The starting design is a 122-residue nanobody (VHH) modelled against a thioredoxin from Clupeocephala.

Target sequence: MIIVIEDKASFESNLKNAGNRLVVVDFTATWCGPCQIIAPFFKALSENPDNKNVVFLKVDVDEAADVAALCGISCMPTFYFYKAGQKINEFAGSNKEKLEQFIINLR

Starting design: DVQLVESGGGLVQPGGSLRLSCAASGFTSSIKSQGWFRQAPGKEREFIGAIHVRTQKAWYAYSEKGRFTISRDNSKNTLYLQMNSLRPEDTAVYYCAAKTRDILTGRISYYWGQGTLVTVSS

Predicted structure:
């Protein structure tokens, strides 16, 4: 299940409430073509039973602009990985294999 | 309703620079974000990047980061694309677009300019 982030408070709350669970953040926008190509894959990962303890967040940079600014997002798609409230990894680009492999390695 | 007119296209040598402009008119207060796209002959339209009007933060397609800079002068309702280190493969028609939100209904709409041709060739 993907949690849609609308503001800074929700972003920070979800990071905190995840505890030691991996949190994966998809920074995206509707008119970003590569973002939309990988979006169904991100959704499928969020629904995979192997990832039931992984928290999946979506930040639309137009709708949650203050969150994107807080995180310093300059290119898309960008994926951030958090544990215990701290960013532990990141990458940019529409790379399904890399996204899946990072989740497997970090979950 | 919003109208967008691109300008600044033309012929430029490889390694050169060019700045495109996109003047917005009409109901410009509804514009939430503006972006740049391009379409090379025989190719699909490609997203370059966009800028959020309120925050002035620009963001780019991963593949385009580094050579192109997007900015907007909100007082003139004018979007810019600064292109540096141009290559022949940058030859395309460049389009600006606007994403608007109706303050009464919340409806999202997209508006497009007619494009400006950039040719990178010796």
């Amino acid at each position: 299940m993907i949690i849609v982030i609308e503001d800074k408070a929700s972003f920070e709350s979800n990071l905190k409430n995840a505890g030691n669970r991996l949190v994966v953040v998809d920074f995206t926008a509707t008119w970003c073509g590569p973002c939309q190509i990988i979006a169904p894959f991100f959704k499928a990962l969020s629904e995979n039973p192997d990832n039931k303890n992984v928290v999946f967040l979506k930040v639309d940079v137009d709708e949650a602009a203050d969150v994107a600014a807080l995180c310093g997002i300059s290119c898309m798609p960008t994926f951030y990985f958090y544990k215990a409230g701290q960013k532990i990894n990141e990458f940019a680009g529409s790379n399904k294999e890399k996204l899946e492999q990072f989740i497997i390695n970090l979950r | 309703d919003v109208q967008l007119v691109e300008s600044g296209g033309g012929l430029v040598q490889p390694g050169g620079s060019l700045r495109l402009s996109c003047a917005a008119s009409g109901f410009t207060s509804s514009i939430k974000s503006q972006g740049w796209f391009r379409q090379a002959p025989g190719k699909e339209r490609e997203f370059i990047g966009a800028i959020h009007v309120r925050t002035q933060k620009a963001w780019y397609a991963y593949s385009e980061k580094g050579r192109f800079t997007i900015s907007r002068d909100n007082s003139k309702n004018t979007l810019y694309l600064q292109m540096n280190s141009l290559r022949p493969e940058d030859t395309a028609v460049y389009y600006c677009a606007a994403k608007t939100r109706d303050i009464l209904t919340g409806r999202i709409s997209y508006y497009w300019g007619q494009g400006t041709l950039v040719t990178v060739s010796s």

Nothing here is measured in a lab: the structures are predicted, and each effect is judged by how the prediction rates the interface. Residues are numbered sequentially along each chain, not by an antibody scheme.

The binder surrounds target W31 with S33 from CDR1, A50 from CDR2, K99 and Y110 from CDR3, and framework residues F37 and F47. Its K32, R54, K99 and R101 form salt bridges to an acidic patch made of target D62, E63 and D66. In CDR2, H52 rests on target D62 and A65, K57 on target A69, and W59 on target V61 and M76. The backbone at binder Y60 and Y62 hydrogen-bonds to that of the target loop carrying S74 and M76.

## Mutant 1: K32Q

With K32Q in CDR1, computed binding goes up. The lysine's salt bridge to target E63 gives way to a glutamine that lies against target D62 and hydrogen-bonds to its backbone. A neutral amide may fit this spot better than another positive charge. This becomes the best design so far.

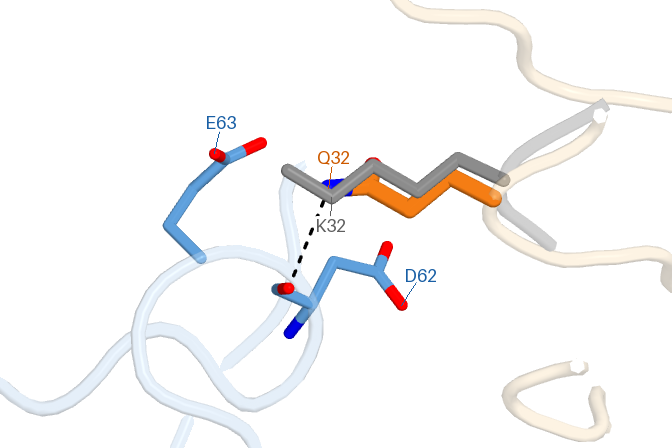
K32Q beside target D62 and E63, with the old side chain in gray, the new one in orange and target residues in blue. These views use one predicted model apiece and draw its polar contacts as dashes; only those that persist from model to model count as bonds in the text.

## Mutant 2: K57N

K57N in CDR2 is predicted to be neutral. The lysine leans on target A69, whereas the shorter asparagine hydrogen-bonds to the backbone of target I73. The trade appears even, and K57 stays.

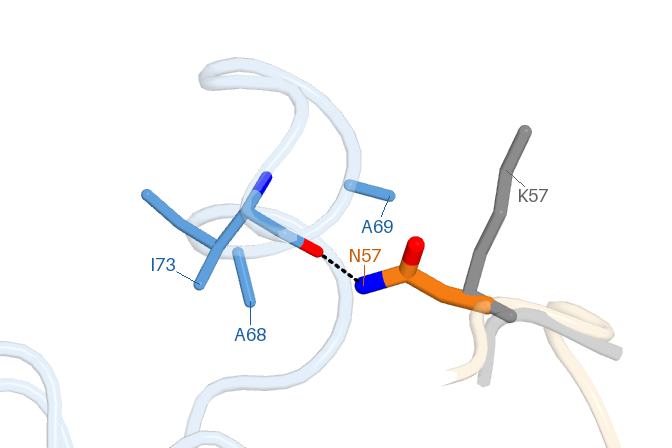
K57N with target A68, A69 and I73.

## Mutant 3: S109E

S109E in CDR3 leaves computed binding about where it was. Neither serine nor glutamate makes a lasting contact with the target, so the added charge has no evident partner there. It is not kept.

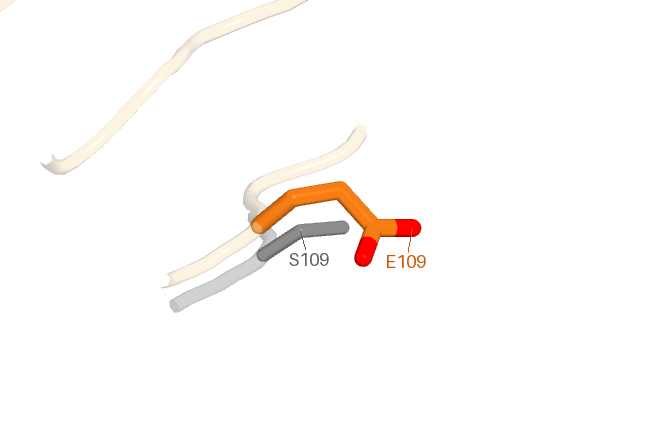
S109E, with no target residue near enough to draw.

## Mutant 4: I103Y

The CDR3 substitution I103Y has little predicted effect. Tyrosine offers a ring and a hydroxyl, but like isoleucine it finds no consistent hold on the target. I103 remains.

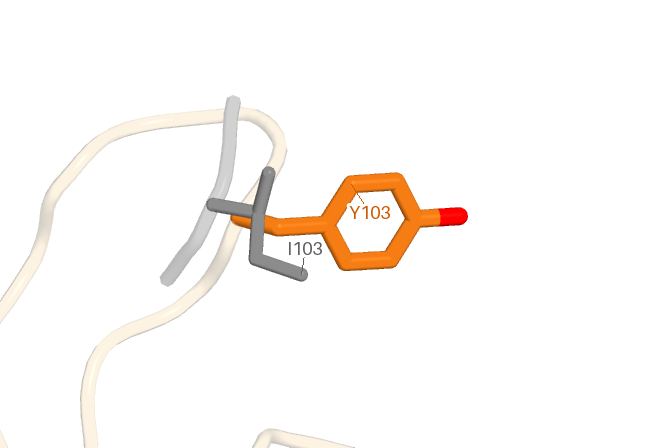
I103Y, with no target residue in drawing range.

## Mutant 5: Q34M

Computed binding holds level with Q34M in CDR1. Both side chains only graze target W31, which may be why exchanging an amide for a nonpolar thioether matters so little. The substitution is set aside.

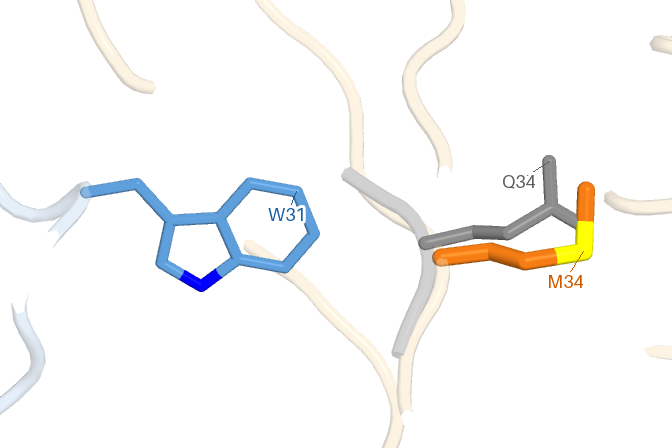
Q34M and target W31.

## Mutant 6: T100V

T100V in CDR3 is neutral in the prediction and is not carried forward. It replaces a hydroxyl with a methyl at a position that has no stable target contact before or after.

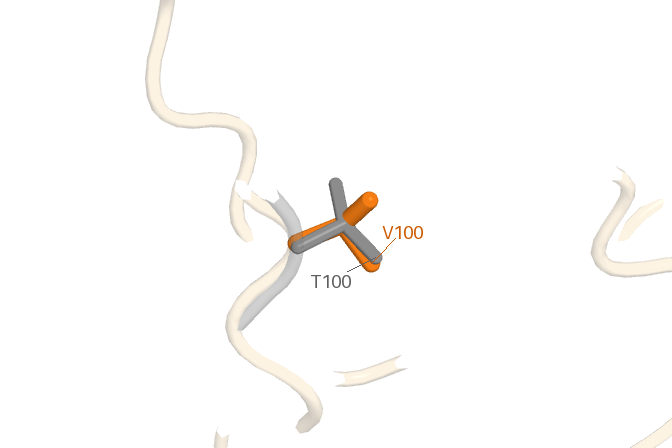
T100V, with no target residue close enough to show.

## Mutant 7: H52L+K57W

Combining H52L+K57W in CDR2 sends computed binding sharply down. Leucine still touches target D62 and A65 but cannot make the histidine's hydrogen bond to the D62 backbone. At position 57, contact shifts from target A69 to V61, A68 and I73. Elsewhere, binder R54 loses its salt bridge to target D66, and binder W59 its contact with target S74. The bulky tryptophan may displace the loop, but this mutant alone cannot divide the blame. Both substitutions are dropped.

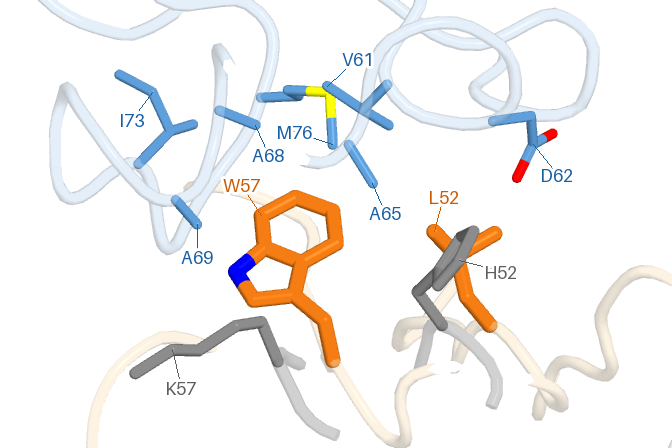
H52L+K57W among target V61, D62, A65, A68, A69 and I73.

## Mutant 8: S33G+R54K

S33G+R54K, spanning CDR1 and CDR2, is predicted to be deleterious. Glycine gives up the serine's hydrogen bond to target D62 and most of its contact with target W31. Lysine keeps the arginine's charge but not its salt bridge to target D66, perhaps for lack of reach. Binder Q32 and H52 also stop packing against target D62. Either substitution could be responsible, and neither is kept.

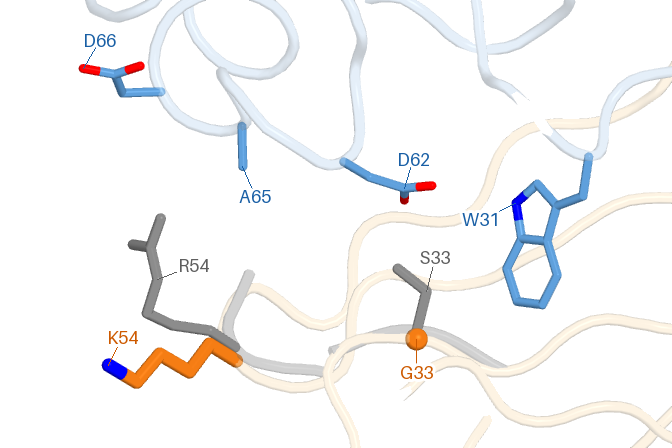
S33G+R54K with target W31, D62, A65 and D66.

## Mutant 9: S33P

With S33P, computed binding falls steeply. Proline touches target W31 and D62 but has no hydroxyl to hydrogen-bond to the aspartate. Target D62 also loses its contacts with binder Q32 and its salt bridge to binder K99. Together with the glycine-containing mutant, this suggests that serine helps organize the polar network here. S33 stays.

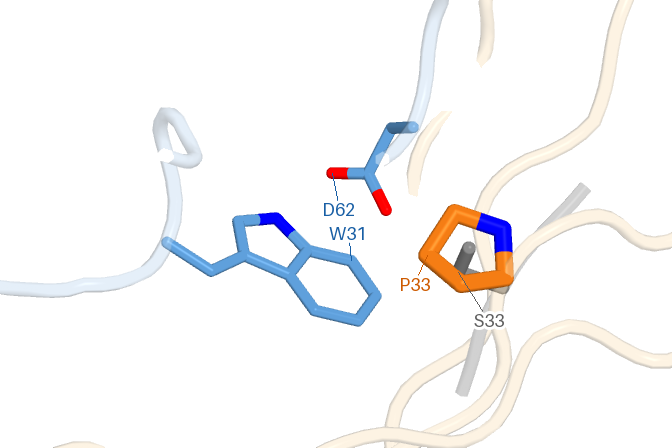
S33P next to target W31 and D62.

## Mutant 10: K99L+Y110V

The CDR3 pair K99L+Y110V is predicted to be strongly deleterious and is discarded. Both original residues lie against target W31, and the lysine also forms salt bridges to target D62 and E63. The mutant cannot be placed reliably on the target, so there are no new contacts to read. Losing a charge and an aromatic ring together is a plausible cause, with the share of each unknown.

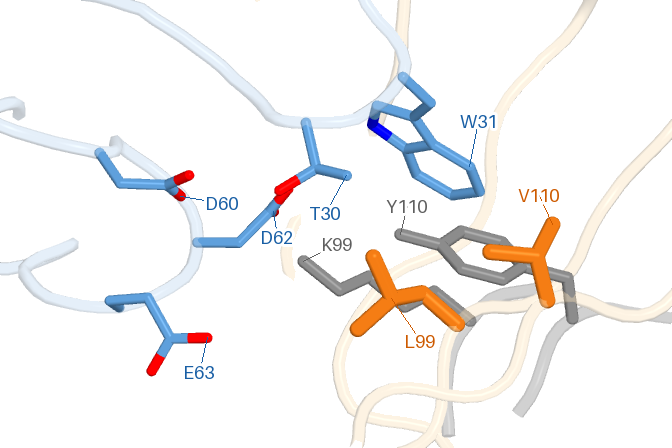
K99L+Y110V with target T30, W31, D60, D62 and E63.

## Mutant 11: G35S

G35S in CDR1 lowers computed binding. Glycine only skirts target W31, while serine presses on it, and binder S33 loses its own contact with that ring. Even a small side chain here may nudge the tryptophan out of its seat. G35 is retained.

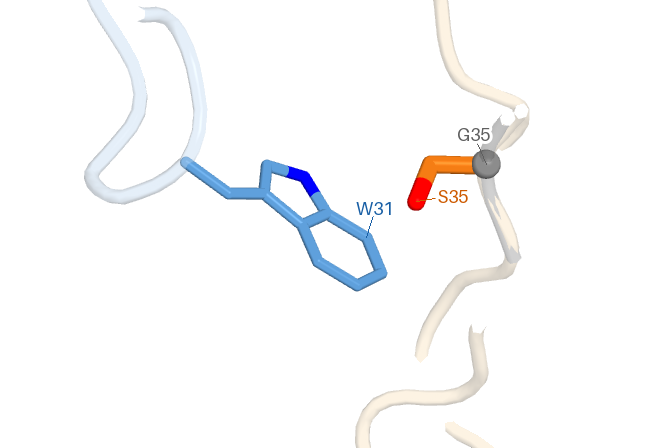
G35S beside target W31.

## Mutant 12: S30T

S30T in CDR1 makes no appreciable difference to computed binding. This binder position has no steady hold on the target with or without the extra methyl, and the serine stays.

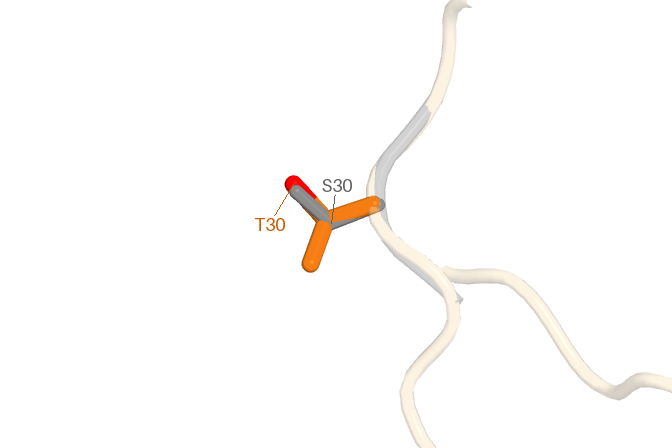
S30T, with no target residue near enough to appear.

## Mutant 13: Q32H+A58S

Computed binding goes down with Q32H+A58S. Histidine reproduces the glutamine's packing and backbone hydrogen bond at target D62, and position 58 in CDR2 only brushes target I73 and S74 either way. The direct contacts therefore do not explain the drop. It may be indirect, since binder S33 no longer packs against target W31, nor binder H52 against target D62. The two effects cannot be separated, and the pair is dropped.

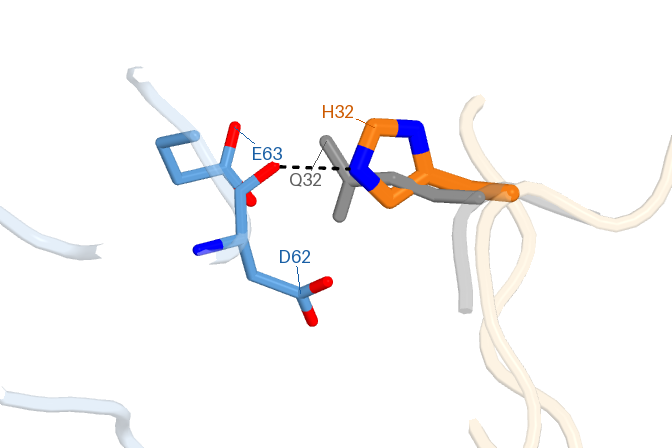
Q32H with target D62 and E63.

## Mutant 14: H52L

On its own, H52L is predicted to be deleterious. Leucine preserves packing against target D62 and A65, but the hydrogen bond to the D62 backbone disappears, as does the packing of binder Q32 on that residue. The polar ring of histidine seems to matter, and H52 stays. The drop is smaller than in mutant 7, which suggests that K57W adds to the damage there.

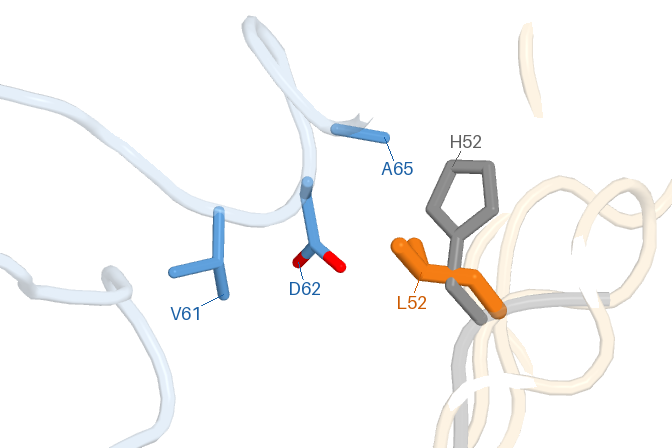
H52L near target V61, D62 and A65.

## Mutant 15: A98H

A98H in CDR3 leaves computed binding essentially unchanged. Despite its size, histidine has only the same glancing contact with target W31 as alanine. Binder K99 gains a hydrogen bond to target T30, with no evident benefit. The substitution is not adopted.

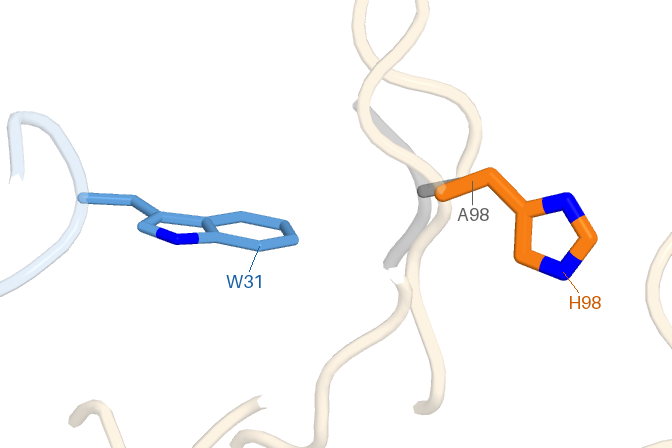
A98H and target W31.

## Mutant 16: G35R

G35R brings a large drop in computed binding and is rejected. Glycine sits at the edge of target W31, whereas the arginine mutant yields no trustworthy arrangement of the complex. Given the milder loss with serine, the likely reading is that there is little room for a side chain here, least of all a long, charged one.

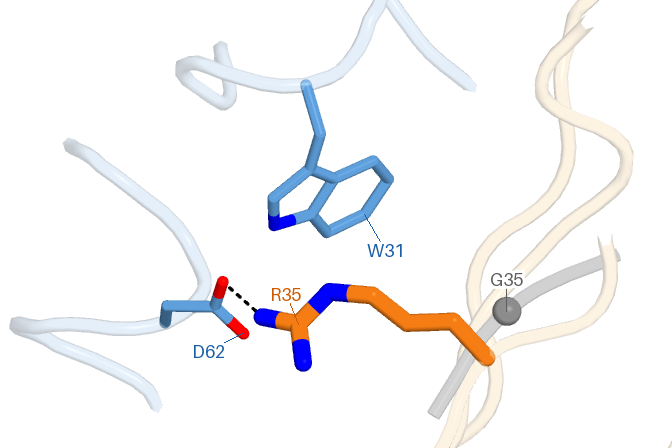
G35R with target W31 and D62.

## Mutant 17: K99R

K99R in CDR3 is predicted to be beneficial. Arginine keeps the lysine's contact with target W31 and its salt bridges to target D62 and E63, and adds packing against D62. Its broad, flat guanidinium group probably suits a site where an aromatic ring adjoins two carboxylates. K32Q+K99R is now the best design so far.

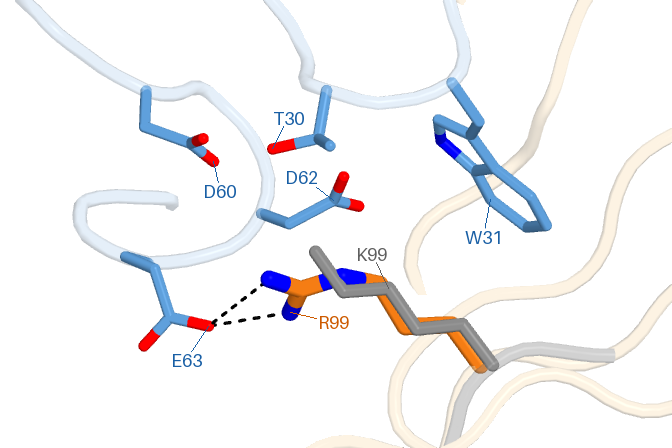
K99R among target T30, W31, D60, D62 and E63.

## Mutant 18: K57N+W59L

With K57N+W59L in CDR2, computed binding goes up. Where K57 rests on target A69, asparagine only skims A68, A69 and I73. Leucine keeps the tryptophan's contacts with target V61, S74 and M76 and exchanges D62 for I73, while binder F47 now reaches target M76. A smaller aliphatic side chain may settle more closely into this largely nonpolar patch. The neutral result for K57N in mutant 2 points toward W59L as the cause. Both substitutions join the best design so far.

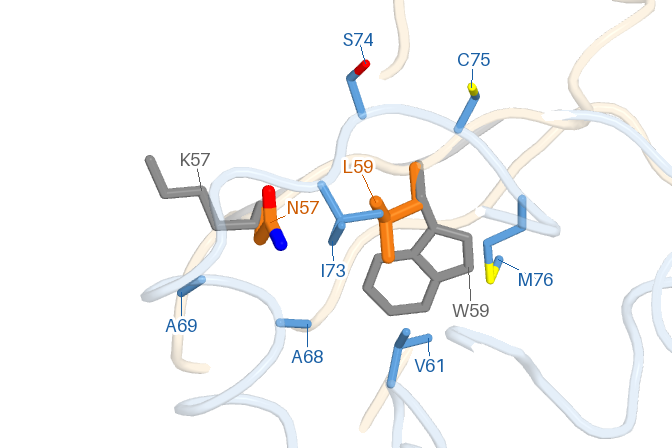
K57N+W59L with target V61, A68, A69, I73, S74, C75 and M76.

## Mutant 19: N57K

The reversion N57K is predicted to be neutral. Lysine replaces the asparagine's faint contacts with a hydrogen bond to the backbone of target I73, and binder Y62 picks up contact with target C75. Since L59 does about as well with either neighbor, the gain in mutant 18 can be credited to W59L. N57 stays.

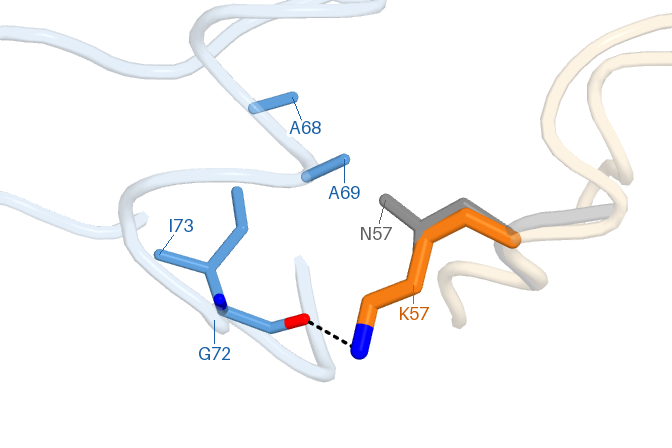
N57K near target A68, A69, G72 and I73.

## The final design and what the predictions favor

The best design overall is mutant 18, which carries K32Q+K57N+W59L+K99R. Its computed binding is far above that of the starting design, and its interface is predicted with confidence.

Final design: DVQLVESGGGLVQPGGSLRLSCAASGFTSSIQSQGWFRQAPGKEREFIGAIHVRTQNALYAYSEKGRFTISRDNSKNTLYLQMNSLRPEDTAVYYCAARTRDILTGRISYYWGQGTLVTVSS

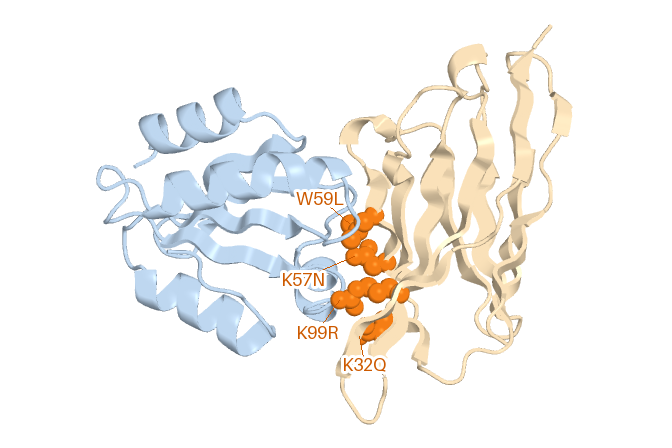
The whole final complex, with the target in pale blue, the binder in pale orange and side chains that differ from the start as orange spheres.

The predictions favor a close but uncrowded pocket for target W31. Binder F37, F47 and Y110 provide aromatic walls, joined by R99 and the small residues S33, A50 and A97. Glycine does best of the residues tried at binder position 35, apparently because it leaves room for the ring.

At the target's acidic patch, they favor well-placed positive charges mixed with neutral hydrogen-bonding groups. Binder R99 pairs with target D62 and E63, R101 with E63, and R54 with D66, while binder S33 hydrogen-bonds to D62. Arginine is preferred to lysine at binder position 99, and histidine to leucine at 52. More charge is not always better: glutamine is preferred to lysine at 32, although it is not among the steady contacts of the final complex.

Over target V61, I73 and M76, the predictions prefer leucine to tryptophan at binder position 59. Next to it, the backbone hydrogen bonds from binder Y60 and Y62 to the target loop at S74 and M76 are present in both the starting and final designs. Binder position 57 accepts lysine or asparagine, and the substitutions tried at 30, 34, 98, 100, 103 and 109, all with little or no target contact, are neutral.

The changes to avoid in the binder, as modelled, are proline at 33, added bulk at 35 and leucine at 52, especially alongside tryptophan at 57. S33G+R54K, Q32H+A58S and above all K99L+Y110V are also disfavored as pairs, though the contribution of each member is unresolved.